Engineer: The target is acyl carrier protein from Campylobacter: MQEITEILQSVRGDIDFTNATNLVSDGIITSFDILQIVMKLEEEFDIEIEPQYIEPENFNSAKAIKEMIEKLKNAN

The starting binder is an antibody Fv, with VH and VL chains: VH: QVQLVQSGAEVKKPGASVKVSCKAFGYTFTDHIMHWVRQAPGQGLEWVGWILPRAGRTNYAQKFQGRVTMTRDTSISTAYMELSRLRSDDTAVYYCARMSNRYDPFDIWGQGTMVTVSS VL: DIQMTQSPSSVSASVGDRVTIACRASESIGNNLNWYQQRPGKAPQLLIYAASNLESGVPSRFSGSGSGTDFTLTINSLQPEDFATYYCQQLQDLTATFGGGTKLEIK

Here is the predicted structure of the unmutated complex.
Amino acid sequence: MQEITEILQSVRGDIDFTNATNLVSDGIITSFDILQIVMKLEEEFDIEIEPQYIEPENFNSAKAIKEMIEKLKNAN
Amino acid sequence: QVQLVQSGAEVKKPGASVKVSCKAFGYTFTDHIMHWVRQAPGQGLEWVGWILPRAGRTNYAQKFQGRVTMTRDTSISTAYMELSRLRSDDTAVYYCARMSNRYDPFDIWGQGTMVTVSS
Amino acid sequence: DIQMTQSPSSVSASVGDRVTIACRASESIGNNLNWYQQRPGKAPQLLIYAASNLESGVPSRFSGSGSGTDFTLTINSLQPEDFATYYCQQLQDLTATFGGGTKLEIK
Repeated sequence: MQEITEILQSVRGDIDFTNATNLVSDGIITSFDILQIVMKLEEEFDIEIEPQYIEPENFNSAKAIKEMIEKLKNAN
Repeated sequence: QVQLVQSGAEVKKPGASVKVSCKAFGYTFTDHIMHWVRQAPGQGLEWVGWILPRAGRTNYAQKFQGRVTMTRDTSISTAYMELSRLRSDDTAVYYCARMSNRYDPFDIWGQGTMVTVSS
Repeated sequence: DIQMTQSPSSVSASVGDRVTIACRASESIGNNLNWYQQRPGKAPQLLIYAASNLESGVPSRFSGSGSGTDFTLTINSLQPEDFATYYCQQLQDLTATFGGGTKLEIK
């Protein structure tokens, strides 16, 4: 969780991600932000985030992002 | 001044490939998604795909999957679109367009590159 | 895939007229709807972003409205330079889809 929050803040240092929700749904982060976040997550966790996972349900909060990453890591 | 300058018109035979270039000026090339859009004569706009220049990550419209390749050279701020196995209905003007980071519209467009596919 | 339906496909109008062009999305896209003007032989130009925001340099006779699935572009008091083709466009889920276009012709 702290690793994920650090990645998010590296892309958008102006946002407190601790309890933020609806990040995508409310336009708080942009499409460019999402792709930068995806690349940093892939590098940090040594995973591949396929396009089908790049959706609001998975990116609307730090918790949702963590759950997505754990799902992807456990698929091995 | 912010602008996108594309390579010149191309005439190709069916079965060949074409590679169109798009050079960015006046902004940080790696900070914006670059889109490609085509327009057949007398027809509407058709999205081809995008590239994220920093990483080279791409996403293509299903229609073009397997025939299109988008690349870039960040040292010269240039994006490329290559379309293979050309056929006559690929005849179109091909545009590059920068995606704005303010709500994601295409705010800067290249002048277009006419690609004509004929026997 | 989100489909964008534009109507009418063409409209004939006179200088000074008011014209409204409609765009409908197959599912809700919030306000993620952009409008472009394309004059013959030219690249498209951004008019309106996020449904209702005028791009810098666009005359105030242009306005956009709507949210969800139904959007309109309105041109008040048409000028000769407004005779062009207009496209709506969505970009939700990093996949762009354009409407079929509305050709605005002089009557």

With each chain numbered sequentially, not by an antibody scheme, what does the site look like?

Analyst: It is largely helical. VH I33, W50, L52 and A55, with VL L94, cover a mostly hydrophobic patch around target F32, L35, M39 and I54. VH R57 and D104 make polar contacts. All structures and binding outcomes here are computed, not measured. Each variant is compared with the parent, meaning the best design so far.

Engineer: VH H32, in CDR-H1, only grazes target F32. Is the H32I variant predicted to bind more tightly or more loosely than the parent?

Analyst: More loosely, so H32 stays. The variant has no reliable modelled pose, and the faint original contact does not explain the loss.

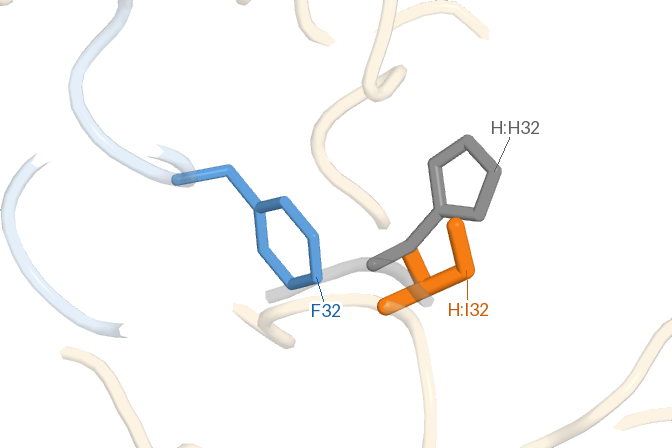
VH H32I beside target F32, with the old side chain in gray, the new one in orange and the target in blue. Here and below, any dashes link polar atoms that lie close in one sampled model; the text counts only contacts that most of the models share.

Engineer: VH N101, in CDR-H3, brushes target T30 and F32. Is N101Y a gain-of-affinity change?

Analyst: No, it reduces predicted affinity and is dropped. The tyrosine's contacts are uncertain. An aromatic ring might seem a natural partner for target F32, but it may be too bulky for this part of the loop.

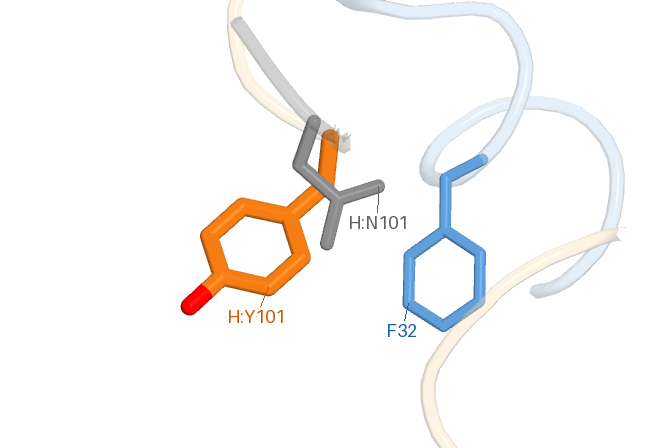
VH N101Y beside target F32.

Engineer: VH R57, in CDR-H2, forms a salt bridge with target E42 and a hydrogen bond to the backbone of target I49. Does R57K reduce affinity?

Analyst: Yes, predicted affinity falls, and arginine stays. No dependable pose emerges. Lysine keeps the charge but is shorter and lacks arginine's branched tip, so it may struggle to serve both partners.

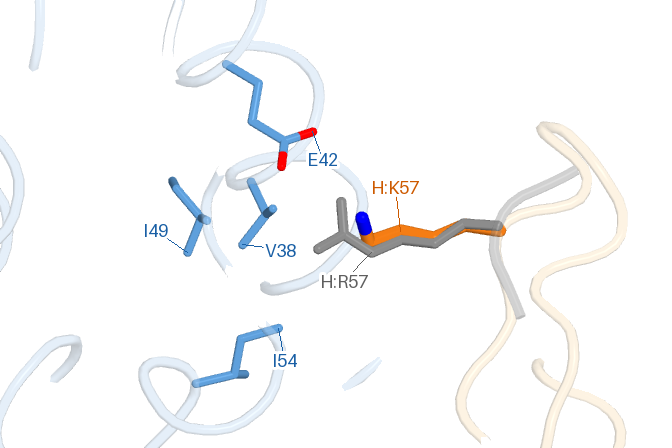
VH R57K with target V38, E42, I49 and I54.

Engineer: VH R57V replaces the same link to target E42 and I49 with valine. Tell me whether that variant gains or loses affinity.

Analyst: It is predicted to lose a great deal, and the parent stands. Its placement is uncertain, but a short, nonpolar side chain can form neither bond, which probably accounts for the loss.

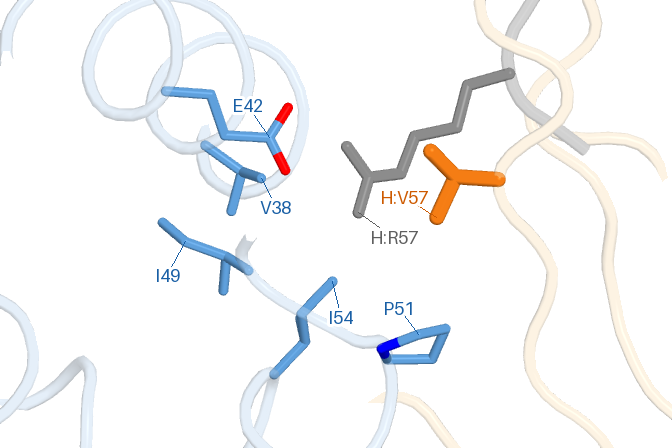
VH R57V with target V38, E42, I49, P51 and I54.

Engineer: VL D93, in CDR-L3, makes only marginal contact with target P56. Does D93S bind more tightly or more loosely than the parent?

Analyst: More tightly, by prediction, and it becomes the parent. The serine hydrogen-bonds to the backbone of target I54. Its small hydroxyl seems to suit a close approach to that loop, and removing a negative charge near target E55 may also help.

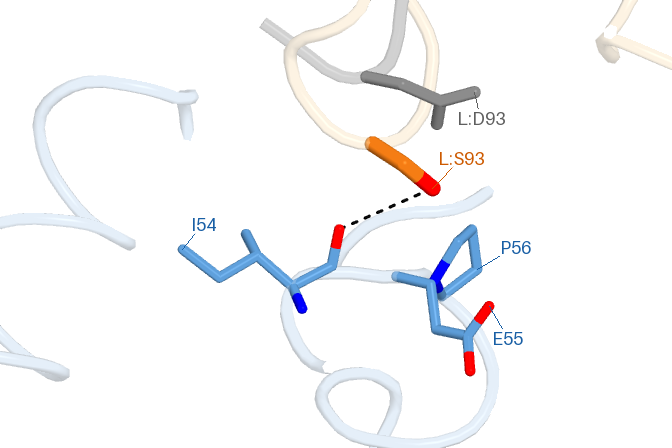
VL D93S with target I54, E55 and P56.

Engineer: In this parent, VH R57 still holds target E42 and the I49 backbone. Does R57N improve affinity?

Analyst: No, predicted affinity drops sharply, so the change is discarded. Asparagine makes no consistent contact with the target. Although polar, it is uncharged and probably too short to span the gap.

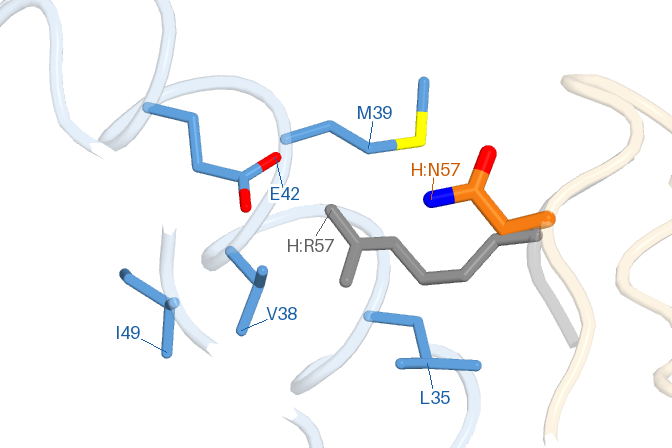
VH R57N with target L35, V38, M39, E42 and I49.

Engineer: Does VH R57H, which swaps that partner of target E42 and I49 for histidine, reduce affinity?

Analyst: Yes, the computed loss is large, and arginine remains. There is no trustworthy pose to inspect. Histidine is shorter and mostly uncharged at neutral pH, so it likely makes a poor substitute in the salt bridge.

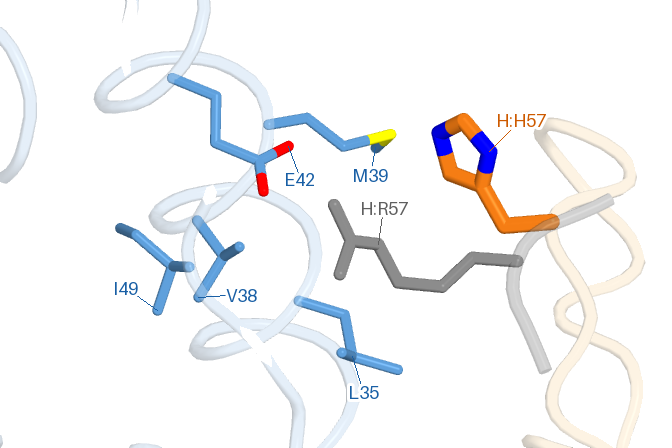
VH R57H with target L35, V38, M39, E42 and I49.

Engineer: VH R57K again replaces the arginine bonded to target E42 and I49, now with VL S93 present. Does this variant gain or lose affinity?

Analyst: Neither; predicted affinity is about the same, and the parent is kept. Lysine preserves the salt bridge with target E42 but not the backbone bond, and VH L52 loses its contact with target M39. A long, positive side chain thus appears to be the main requirement. The same change is unfavorable in the starting design, so VL S93 may help the interface tolerate it.

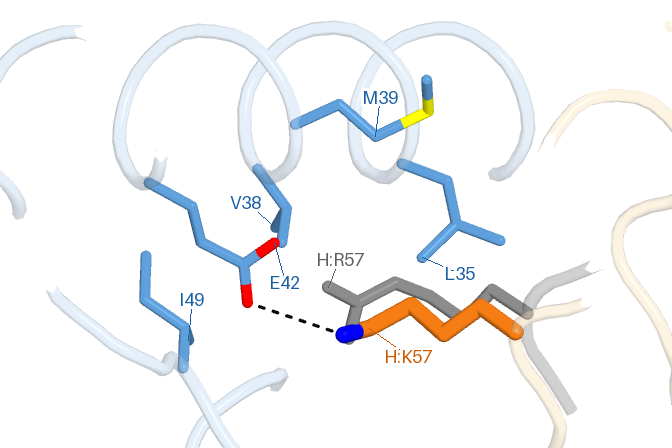
VH R57K with target L35, V38, M39, E42 and I49.

Engineer: VH R57S puts serine where arginine reaches target E42 and I49. Is binding tighter or looser?

Analyst: Much looser in the prediction, so R57 stays. Serine has no stable contact with the target. As with asparagine, hydrogen-bonding ability seems of little use here without length and charge.

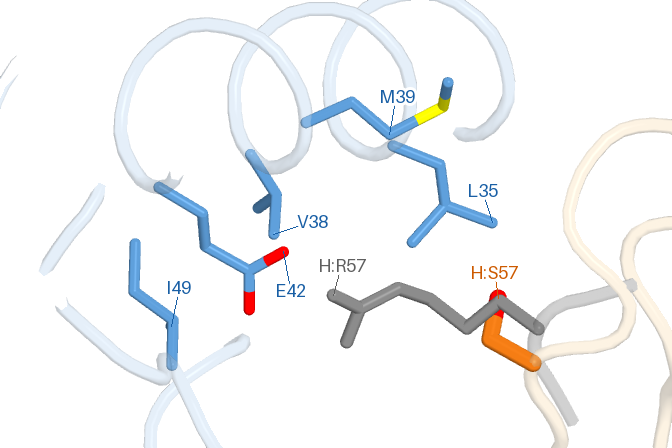
VH R57S with target L35, V38, M39, E42 and I49.

Engineer: VL N32, in CDR-L1, lightly touches target V24 and S25. Is N32R a gain-of-affinity change?

Analyst: Yes, predicted affinity improves, and the parent now carries VL D93S + N32R. The arginine hydrogen-bonds to the backbone of target V24, and on the other chain VH Y103 comes to rest against target G27. The longer side chain probably reaches a carbonyl that asparagine cannot, though the benefit could come from either new contact.

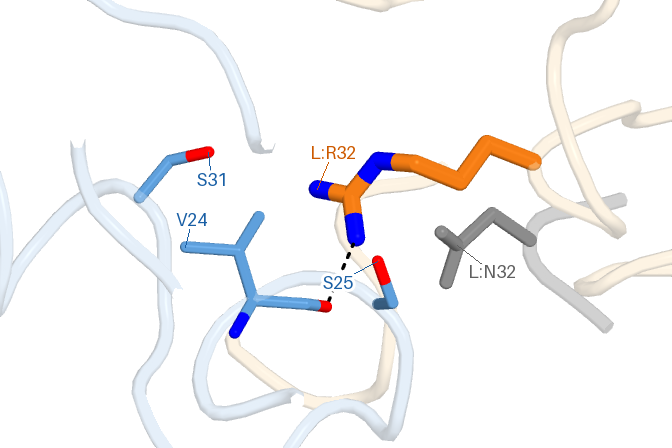
VL N32R with target V24, S25 and S31.

Engineer: VH R54, in CDR-H2, lies against target F32. Does R54Q reduce affinity?

Analyst: No, it raises predicted affinity and is carried into the parent. Glutamine forms a hydrogen bond with target Q36 in place of that packing. A neutral amide that can both donate and accept hydrogen bonds may suit the edge of the hydrophobic patch better than a charge with no acidic partner on the target.

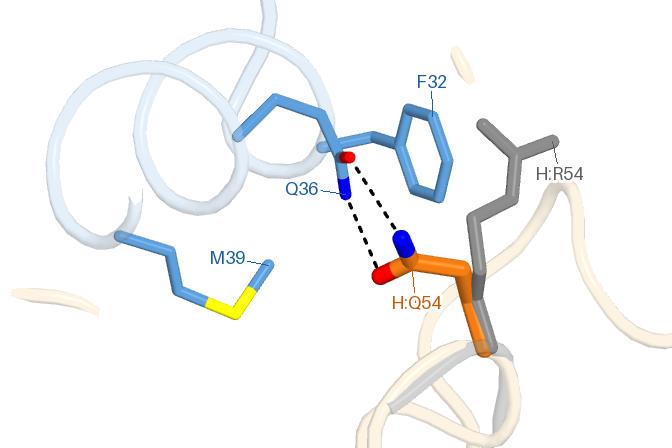
VH R54Q with target F32, Q36 and M39.

Engineer: VL T95, in CDR-L3, has no lasting contact with the target. Tell me whether T95K gains or loses affinity.

Analyst: Neither; computed affinity is essentially unchanged, and threonine stays. Lysine does not engage the target either, so its added length and charge presumably have nothing to act on.

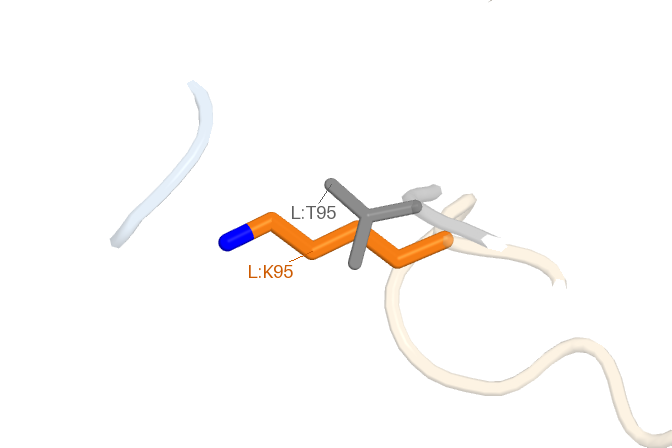
VL T95K, with no target residue near enough to draw.

Engineer: VH D104, in CDR-H3, sits against target S31 and hydrogen-bonds to both its side chain and its backbone. Does D104Q bind more tightly or more loosely?

Analyst: Far more loosely, according to the prediction, so aspartate is retained. Glutamine touches target T30 and S31 and still bonds to the serine side chain, but the backbone bond is gone. The lost charge, the extra length or both could be responsible.

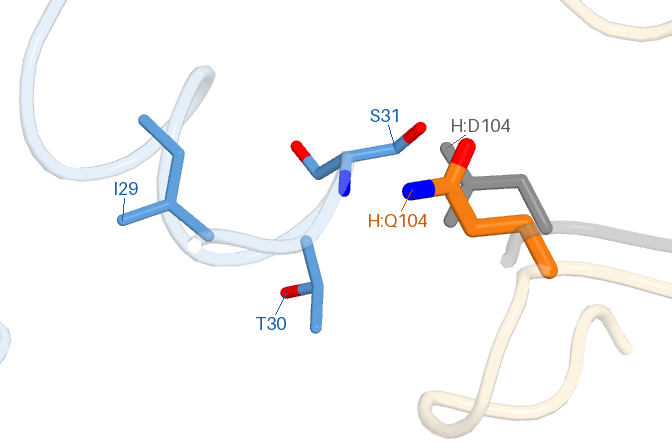
VH D104Q with target I29, T30 and S31.

Engineer: VH D104N replaces the aspartate bonded to target S31 with a neutral residue of similar size. Does affinity improve?

Analyst: No, predicted affinity falls steeply here too, and the parent stands. Yet asparagine keeps the bonds to the side chain and backbone of target S31, and rests against T30 and S31, so the contacts alone do not explain the loss. Both amides lack the negative charge, which suggests that it matters. Target S31 lies at the start of a helix, where exposed backbone NH groups generally favor a carboxylate.

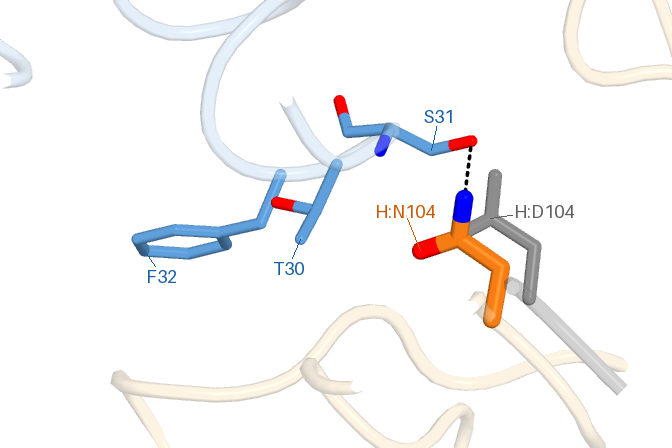
VH D104N with target T30, S31 and F32.

Engineer: VL S93 hydrogen-bonds to the backbone of target I54. Does S93R reduce affinity?

Analyst: No, it leaves predicted affinity about where it is, and serine stays. Arginine trades the backbone bond for a salt bridge with target E55, while VL Q92 loses its packing against target P56. The gain and losses may cancel. That serine and arginine both serve fits the idea that the original aspartate is poorly placed near an acidic residue.

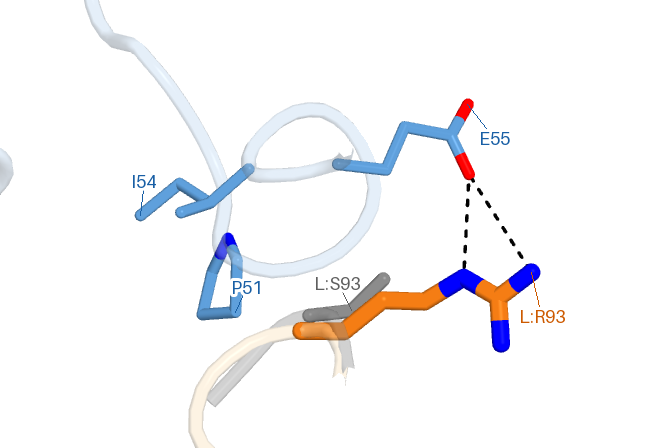
VL S93R with target P51, I54 and E55.

Engineer: VH I33, in CDR-H1, nestles against target S31, F32 and L35. Does the I33W variant gain or lose affinity?

Analyst: It loses heavily in the prediction and is set aside. The complex cannot be modelled with confidence. Isoleucine probably fills the available space already, leaving tryptophan's large ring system no room at the center of the interface.

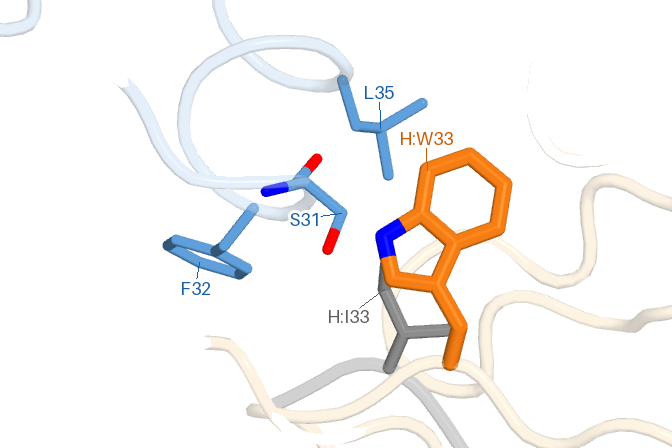
VH I33W with target S31, F32 and L35.

Engineer: VH D31, also in CDR-H1, just skims target F32. Does D31M bind more tightly or more loosely than the parent?

Analyst: Neither; it is expected to bind about as well, and is not adopted. Methionine does settle against target F32. That contact may be too exposed to repay the cost of holding a flexible side chain still.

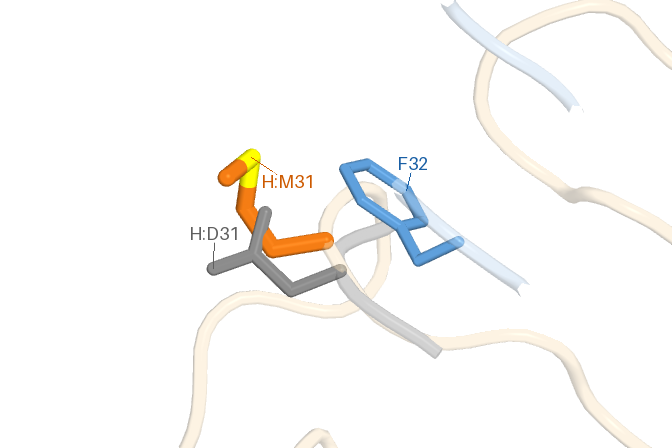
VH D31M beside target F32.

Engineer: VH N59, in CDR-H2, rests on target P51. Is N59W a gain-of-affinity change?

Analyst: No, predicted affinity is about the same, so asparagine stays. Tryptophan rests on the same proline and finds no other partner. There seems to be room for the ring but little use for its extra surface.

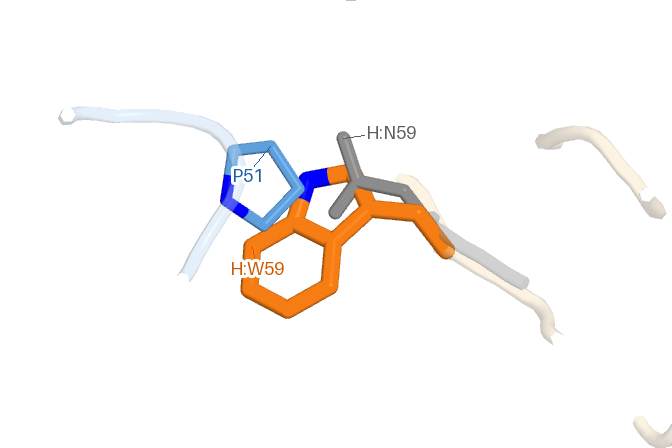
VH N59W beside target P51.

Engineer: Which design is best overall?

Analyst: The one carrying VL D93S + VL N32R + VH R54Q. It is predicted to bind far better than the starting design, and its interface is modelled with confidence. Its sequence is: VH: QVQLVQSGAEVKKPGASVKVSCKAFGYTFTDHIMHWVRQAPGQGLEWVGWILPQAGRTNYAQKFQGRVTMTRDTSISTAYMELSRLRSDDTAVYYCARMSNRYDPFDIWGQGTMVTVSS VL: DIQMTQSPSSVSASVGDRVTIACRASESIGNRLNWYQQRPGKAPQLLIYAASNLESGVPSRFSGSGSGTDFTLTINSLQPEDFATYYCQQLQSLTATFGGGTKLEIK

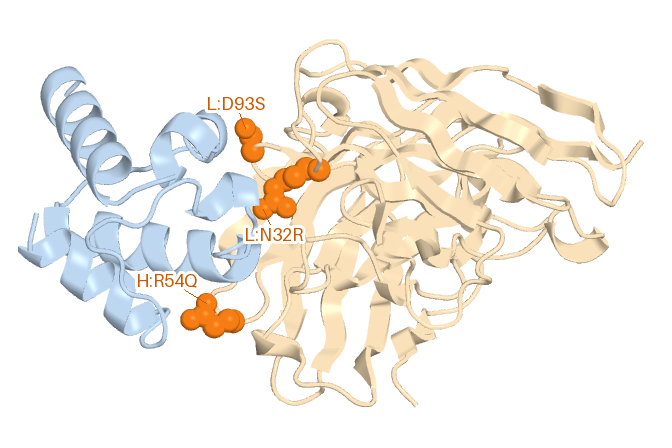
The whole final complex, with the target in pale blue, the binder in pale orange and the side chains that differ from the start as orange spheres.

Engineer: What does this target want from a binder?

Analyst: The predictions favor a hydrophobic center flanked by charged anchors. In the center, VH I33, W50, L52 and A55 and VL L94 cover target F32, L35, M39 and I54, although only VH I33 is probed by a change. VH 57 needs a long, positive side chain for target E42, preferably arginine, which also reaches the I49 backbone. VH 104 needs aspartate against target S31, where even a neutral look-alike falls far short.

Around the rim, they favor well-placed hydrogen bonds: serine at VL 93 for the target I54 backbone, and glutamine at VH 54 for target Q36. Arginine at VL 93 does about as well, pairing with target E55. Arginine is also favored at VL 32, though its bond to target V24 is not among the final model's main contacts, so the reason is less certain.

They argue against short or neutral residues at VH 57, amides at VH 104, tryptophan at VH 33, isoleucine at VH 32 and tyrosine at VH 101. Extra hydrophobic bulk at VH 31 or VH 59, or a positive charge at VL 95, brings no predicted gain.